A loop tryptophan, with a second tryptophan close by, was the most distinctive residue of the binding site on this bacterial rhodanese-like domain-containing protein. Every structure and every effect on binding described here was predicted by computation, not measured.

Target sequence: MNAIEFFEAKMQCTISPMDCMSEMKKKPDAYVVVDVRNAPAHIRKEKIQGALEIAQIDLEANLDKLDKDKTIIVYCWETWCNLAAKSAVTLINNGYNVKELGGGIAAWNTLNLPTEQL

Starting minibinder, 92 residues: SSAEDRRVVREVQELLDIVEREIEAEFDRAMRRVRTKRALRRLRRKFRAYVRAFRRLLKTANARQARLIGLRILSLYSQVYSDVHEIVKRYR

Co-folded model of the target and the binder:
Amino acid sequence: MNAIEFFEAKMQCTISPMDCMSEMKKKPDAYVVVDVRNAPAHIRKEKIQGALEIAQIDLEANLDKLDKDKTIIVYCWETWCNLAAKSAVTLINNGYNVKELGGGIAAWNTLNLPTEQL
Amino acid sequence: SSAEDRRVVREVQELLDIVEREIEAEFDRAMRRVRTKRALRRLRRKFRAYVRAFRRLLKTANARQARLIGLRILSLYSQVYSDVHEIVKRYR
Repeated sequence: MNAIEFFEAKMQCTISPMDCMSEMKKKPDAYVVVDVRNAPAHIRKEKIQGALEIAQIDLEANLDKLDKDKTIIVYCWETWCNLAAKSAVTLINNGYNVKELGGGIAAWNTLNLPTEQL
Repeated sequence: SSAEDRRVVREVQELLDIVEREIEAEFDRAMRRVRTKRALRRLRRKFRAYVRAFRRLLKTANARQARLIGLRILSLYSQVYSDVHEIVKRYR
């Protein structure tokens, strides 16, 4: 894979927080957001509003909770956390359509987008 | 402000203490579940090096810097669980 192909794929496989909100408003039944952070509630404190909580280490054992007809939007803490990408690989290998939320929950919170307390 | 800086730094230091305690307990549990401990010991040394570095950086951090360090601590927490899980699966 050359550099152009890599950066084109990055754009296609990620979604910004604002685009995520916009797409979920337009097509509320087409998406599911999944919190893949490997951390308990007392560390996570909050999640993106409506997100399913499936830690990356438990993802393959809980695929029955995910609908293959929906685009799965996975997120971790922030851009240095590789668990959203790791989860995306697992999901793609199991036949799911997946995007990574760009910047994770940190970017979501910078924009004051809706969250739920845990 | 200087008061805000001290408050945020203290909050991130408390987070680091919690993360250190919980991850060290996870290493203790993982050490009992593997035939060969070398990969876990290497990862544990790396984790401890990060903890020392974050403590040093927090001594002179302002609120903005401390918040960034806090995000890194949280990412380290979640990623160490993944790495430990993979090592245990491989060397059980």

The binder laid its third helix across the target loops carrying Asn38 and Trp77, while its first helix reached target His42. Each design was made from and compared with the reference, the best binder up to that point. All swaps were in the binder.

Design 1, with tyrosine in place of Leu71 and leucine in place of Ser78, made the modelled interaction much weaker, and no reliable bound arrangement emerged. Leu71 had rested on target Ala106. Ser78 had hydrogen-bonded to target Asn38 and Trp77, which a leucine side chain cannot do.

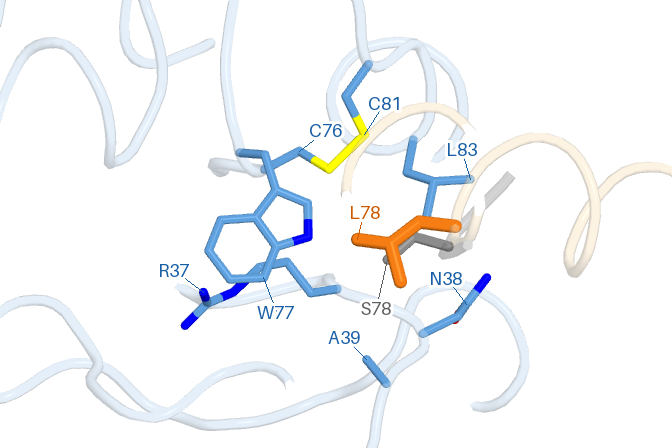
Leucine (orange) in place of Ser78 (gray), with target residues including Asn38 and Trp77 in blue. In every panel, a dashed line is a polar contact in that particular model; the text follows the consensus of the predictions, so the two can differ.

Design 2 put tyrosine in place of both Ser78 and His85 and was predicted to diminish binding sharply, leaving the binder's placement uncertain. His85 had lain against target Ile57. A ring at 78 may have crowded the loops that serine bridged.

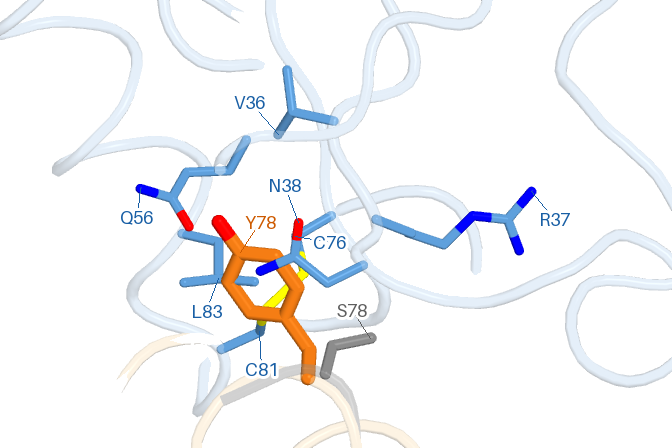
Tyrosine at 78, overlaid on the reference pose, near target Asn38 and Leu83.

With valine in place of Ser78, leucine in place of Gln79 and aspartate in place of Ser82, design 3 had a far weaker modelled interaction. Valine touched target Asn38, Trp77 and Leu83 without serine's hydrogen bonds, and leucine lost glutamine's bond to the backbone of target Asn82. Aspartate formed a salt bridge with target Lys86 but dropped the bond to target Gln56. The loss of polar partners plausibly outweighed the new contacts.

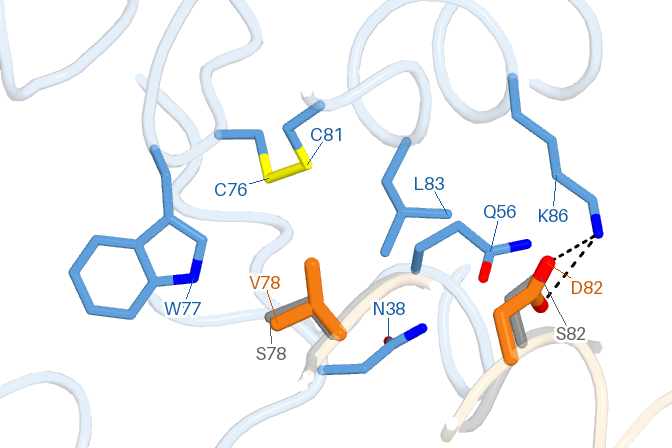
Valine at 78 and aspartate at 82, with target Asn38, Trp77 and Lys86.

Design 4 combined valine in place of Glu22, phenylalanine in place of Tyr77 and glutamine in place of Glu86. The modelled interaction became much weaker, with no dependable pose. The glutamates had supplied a hydrogen bond to target His42 and a salt bridge to target Lys86, and Tyr77 had covered target Ala39, Pro40 and Ile43.

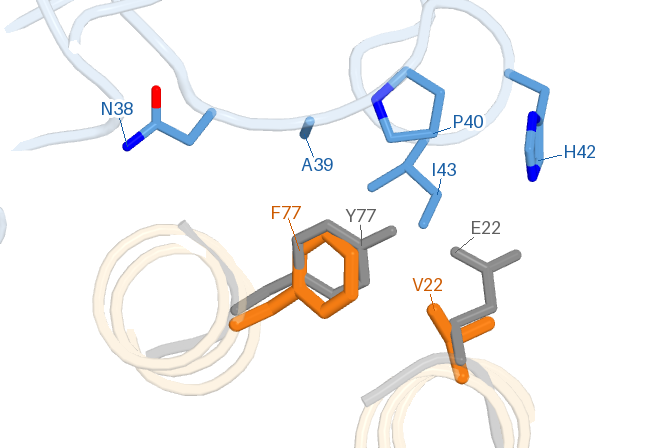
Phenylalanine at 77 and valine at 22, with target Pro40, His42 and Ile43.

Tyrosine in place of Arg72 and leucine in place of Ser78, in design 5, were predicted to diminish binding greatly. The complex could not be placed with confidence. Arg72 had leaned on target Trp80, but suspicion fell on leucine at 78, shared with design 1.

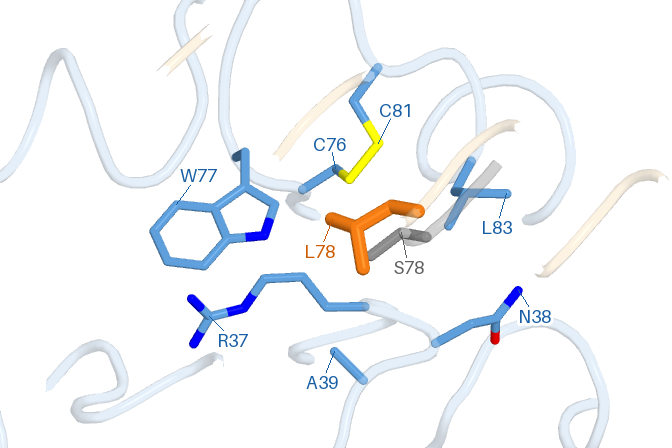
Leucine at 78 beside target Asn38 and Trp77.

In design 6, aspartate in place of Glu22, lysine in place of Leu71 and glutamine in place of Ser78 left the modelled interaction far weaker. Aspartate still bonded to target His42, and lysine traded contact with target Ala106 for a salt bridge to target Glu78. Glutamine kept the bond to target Trp77 but lost those to target Asn38. Binder Leu74 and Ser75 also lost hydrogen bonds, suggesting that the helix had shifted.

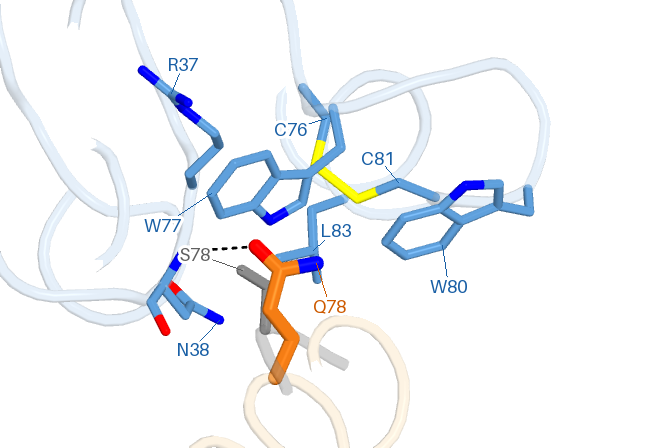
Glutamine at 78 among target Asn38, Trp77 and Leu83.

Design 7, carrying threonine in place of Glu22 and tryptophan in place of Glu86, was predicted to diminish binding. Neither new residue held a lasting contact, so the links to target His42 and Lys86 disappeared. Threonine was probably too short to reach.

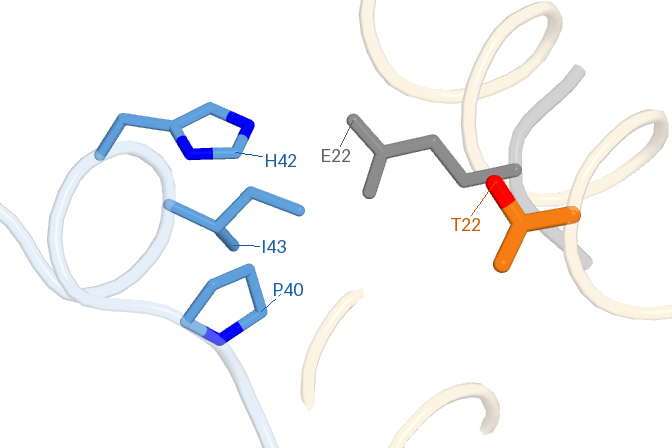
Threonine at 22 with target Pro40, His42 and Ile43.

Design 8 had tyrosine in place of Arg72 and threonine in place of Ser82, and its modelled interaction was much weaker. Tyrosine still lay on target Trp80. Threonine bonded to target Asn38 instead of Gln56 and Lys86, while binder Ser78 lost its backbone bond to that asparagine. The extra methyl group may have disturbed a close fit.

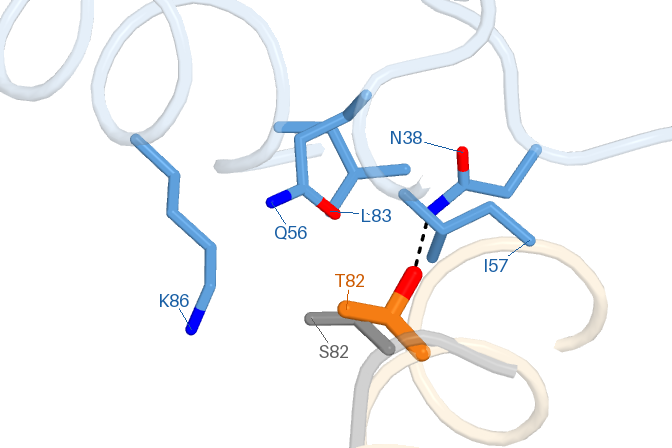
Threonine at 82 with target Asn38, Gln56 and Lys86.

Isoleucine in place of Leu71, phenylalanine in place of Leu74 and lysine in place of Tyr81 were predicted to diminish binding steeply in design 9. The original residues had met target Ala106, Trp77 and Asn38, respectively. Without a trustworthy pose, the cause remained unclear.

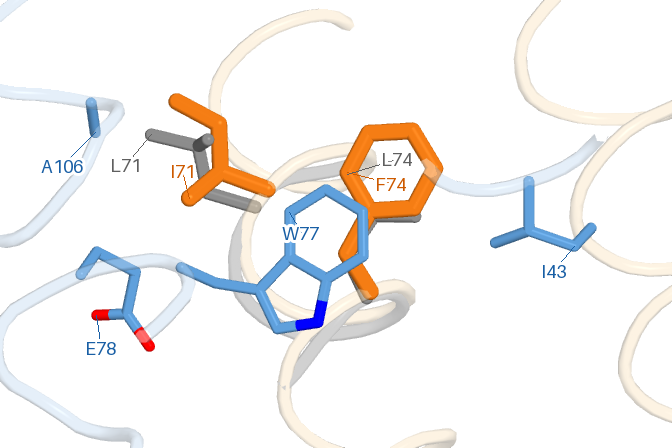
Phenylalanine at 74 and isoleucine at 71, with target Trp77 and Ala106.

Design 10 placed phenylalanine in place of Ser75 and tyrosine in place of Ser78. The modelled interaction grew far weaker, and no convincing complex formed. Ser75 had bonded to target Glu78 and touched target Cys81. Two rings on successive helical turns probably needed more room than the loops offered.

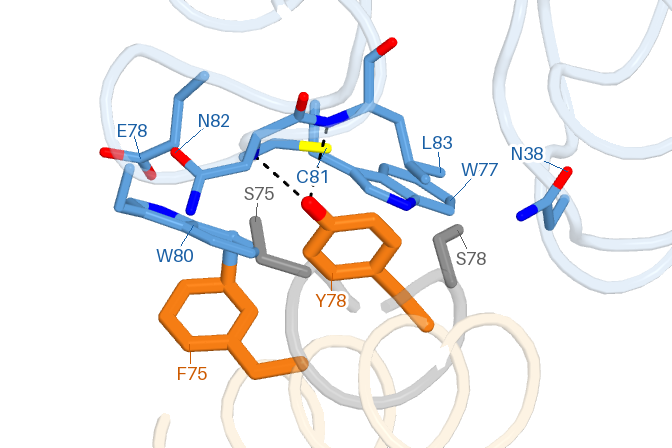
Tyrosine at 78 and phenylalanine at 75, with target Asn38, Trp77 and Glu78.

Design 11, with threonine in place of Ile73 and aspartate in place of Ser78, was predicted to boost binding. Position 73 made no persistent contact either way. Aspartate, short and polar like serine, bonded to target Trp77 and the backbone of target Asn38 and Ala39, and touched target Arg37 and Leu83. Binder Ile18 also reached target Ile43. Neither swap could be credited alone, and both passed into the new reference.

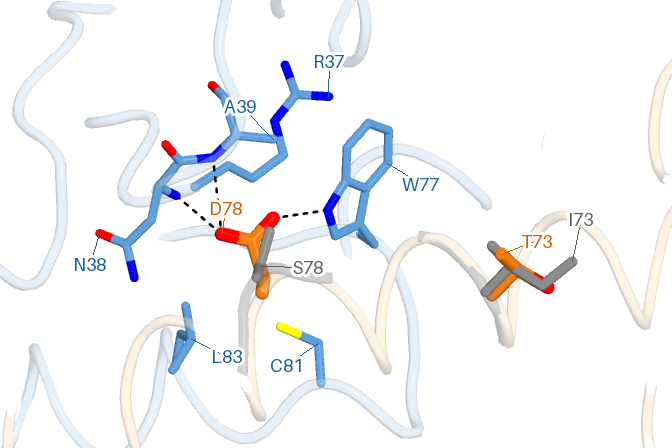
Aspartate at 78 and threonine at 73, with target Asn38, Ala39 and Trp77.

With phenylalanine in place of Leu74, tyrosine in place of Gln79 and phenylalanine in place of Ser82, the modelled interaction of design 12 became much weaker. The ring at 74 added contact with target Ile43. However, the bonds from 79 to target Asn82 and from 82 to target Gln56 and Lys86 vanished, as did binder Glu86's salt bridge. Aromatic packing seemed a poor substitute for them.

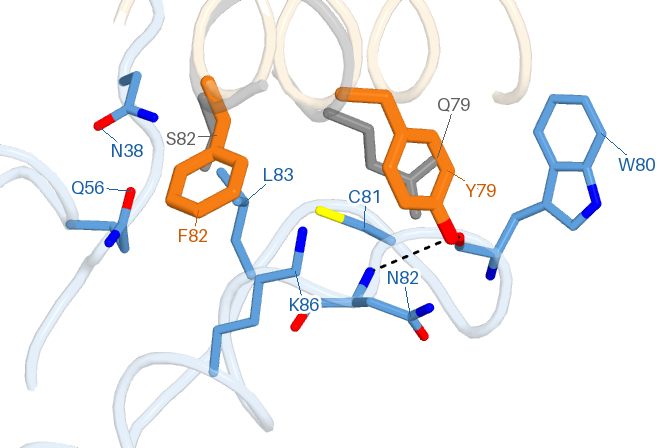
Tyrosine at 79 and phenylalanine at 82, with target Gln56, Asn82 and Lys86.

Glutamate in place of Ile18 and serine in place of Asp78, in design 13, were predicted to diminish binding. Glutamate stayed against target Ile43 and gained a bond to target His42. Serine recovered its original bonds but lacked aspartate's bond to target Ala39, and binder Tyr77 left target Ile43. Either swap could have been responsible.

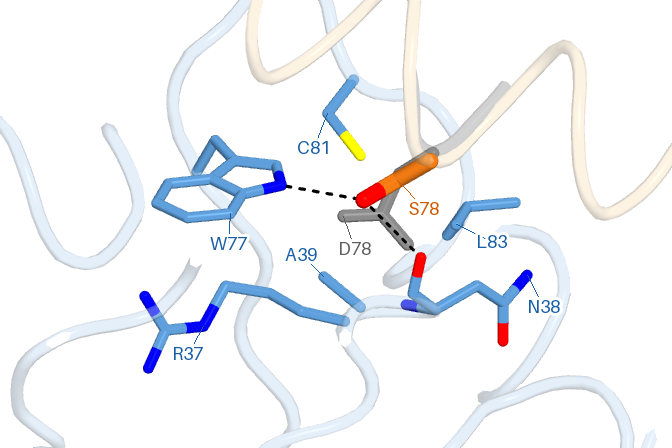
Serine in place of Asp78, with target Asn38, Ala39 and Trp77.

Design 14 brought glutamate in place of Ala3, serine in place of Asp78 and isoleucine in place of Tyr81, and the modelled interaction got stronger. Position 3 stayed off the interface, and serine bonded as in design 13. Isoleucine met target Asn38 and Ile57, as tyrosine had in the reference, while binder Tyr77 gained contact with target Asn38 and binder Gln79 with target Leu83. The smaller side chain at 81 may have let the helix settle, though it was not tested alone. This became the reference, with Thr73 retained.

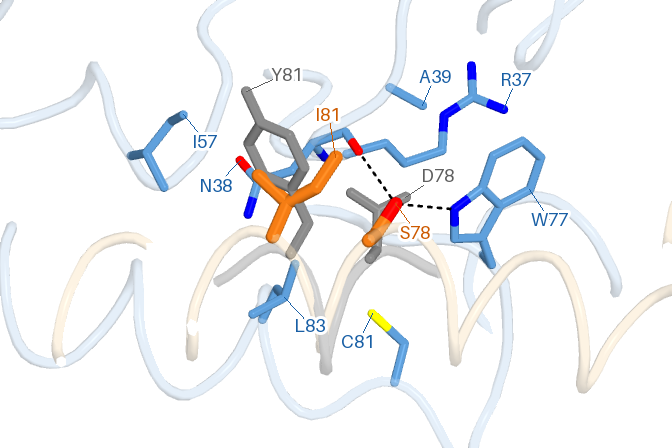
Serine at 78 and isoleucine at 81, with target Asn38, Ile57 and Trp77.

In design 15, isoleucine in place of Arg72, histidine in place of Ser78 and threonine in place of Ile81 were predicted to diminish binding severely. The pose was unresolved. Histidine again put a ring between the target's Asn38 and Trp77 loops, and threonine offered target Ile57 less nonpolar surface.

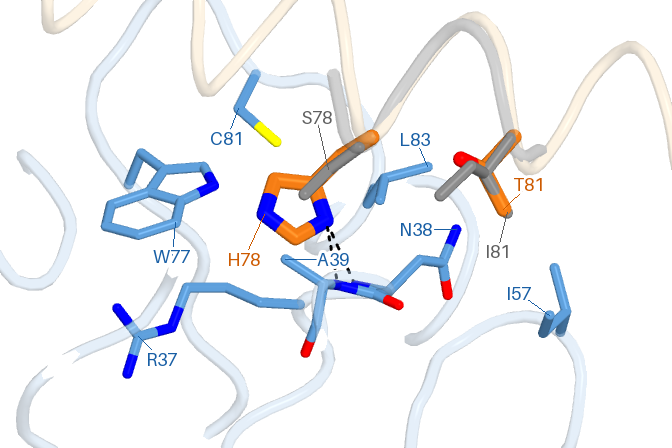
Histidine at 78 and threonine at 81, with target Asn38, Ile57 and Trp77.

Methionine in place of Arg72 and glutamine in place of Glu86 gave design 16 a weaker modelled interaction. Methionine kept the contact with target Trp80, which binder Ser75 and Leu76 now joined, and position 86 only grazed target Lys86 before and after. These contacts did not explain the decline.

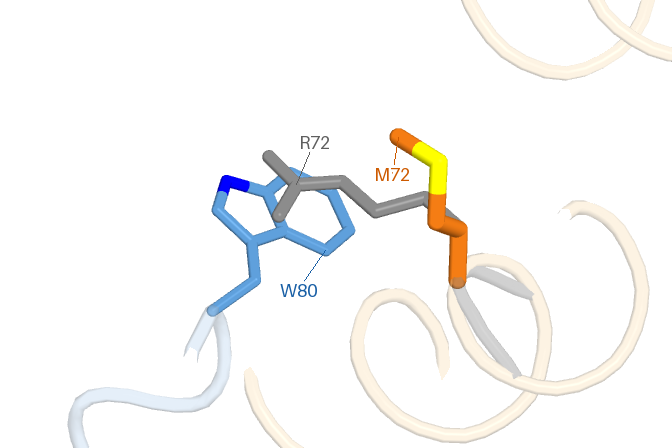
Methionine at 72 beside target Trp80.

Design 17, with leucine in place of Met31 and aspartate in place of Ser78, was predicted to diminish binding. Position 31 had no stable target contact. Aspartate bonded as in design 11, but binder Tyr77 withdrew from target Asn38 and Ile43, and binder Gln79 from target Leu83. Whether aspartate or serine served better apparently depended on the accompanying swaps.

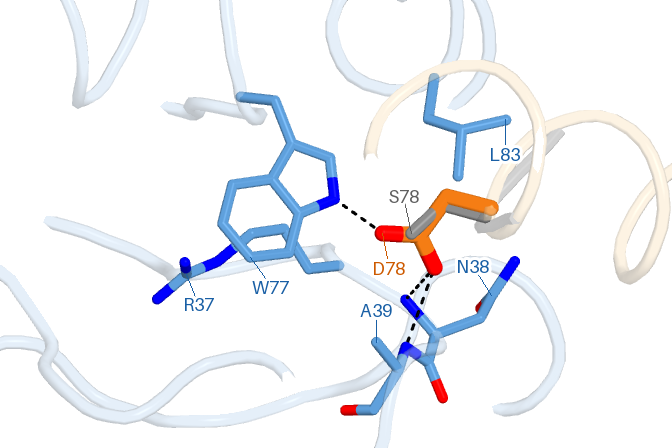
Aspartate at 78 with target Asn38, Ala39 and Trp77.

Design 18 used methionine in place of both Ser75 and His85, and tyrosine in place of Glu86, making the modelled interaction far weaker. Methionine at 85 still met target Ile57, while tyrosine found no regular partner. Methionine at 75 touched target Glu78 without serine's hydrogen bond, and its bulk may explain why binder Gln79 lost target Cys81, Asn82 and Leu83.

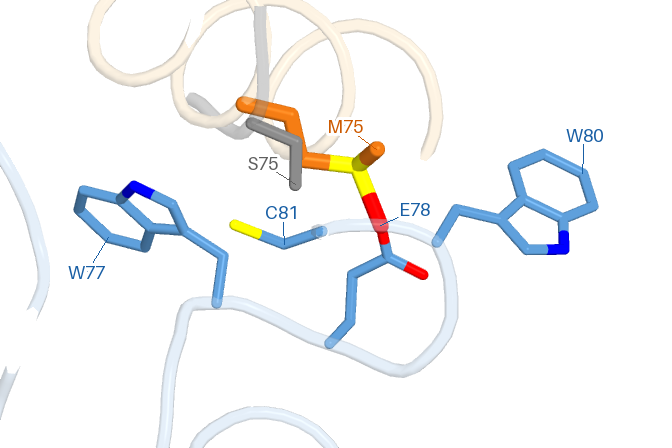
Methionine at 75 with target Glu78, Trp80 and Cys81.

Design 14 was the best overall, with a confidently modelled interface and much stronger predicted binding than the start. It carried glutamate in place of Ala3, threonine in place of Ile73 and isoleucine in place of Tyr81.

Final sequence: SSEEDRRVVREVQELLDIVEREIEAEFDRAMRRVRTKRALRRLRRKFRAYVRAFRRLLKTANARQARLIGLRTLSLYSQVISDVHEIVKRYR

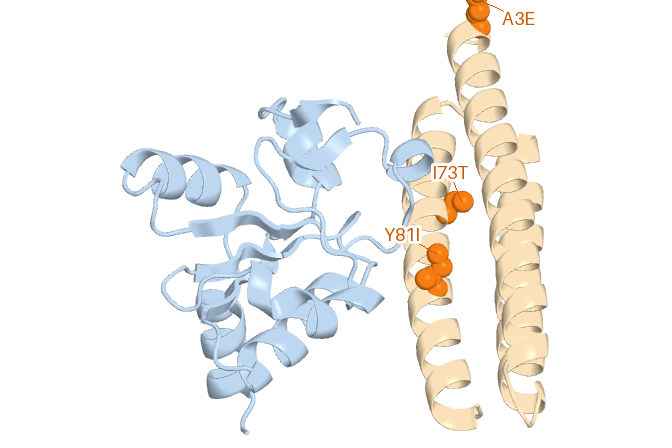
The final complex, with the target pale blue, the binder pale orange and the changed side chains as orange spheres.

For this target, the predictions favored a short polar residue at binder position 78, serine or in some settings aspartate, bonding to target Asn38 and Trp77. Around it they favored binder Ser75 for target Glu78, Gln79 for the target Asn82 backbone, Ser82 for target Gln56 and Lys86, and Glu22 for target His42. Packing came from binder Leu71 on target Ala106, Arg72 on target Trp80, Leu74 on target Trp77, Tyr77 over target Asn38 to Ile43, and Ile81 and His85 on target Ile57. Although swaps were only tested in combination, the predictions consistently disfavored bulky or nonpolar replacements for the serines at 75, 78 and 82, and giving up their hydrogen bonds for extra packing.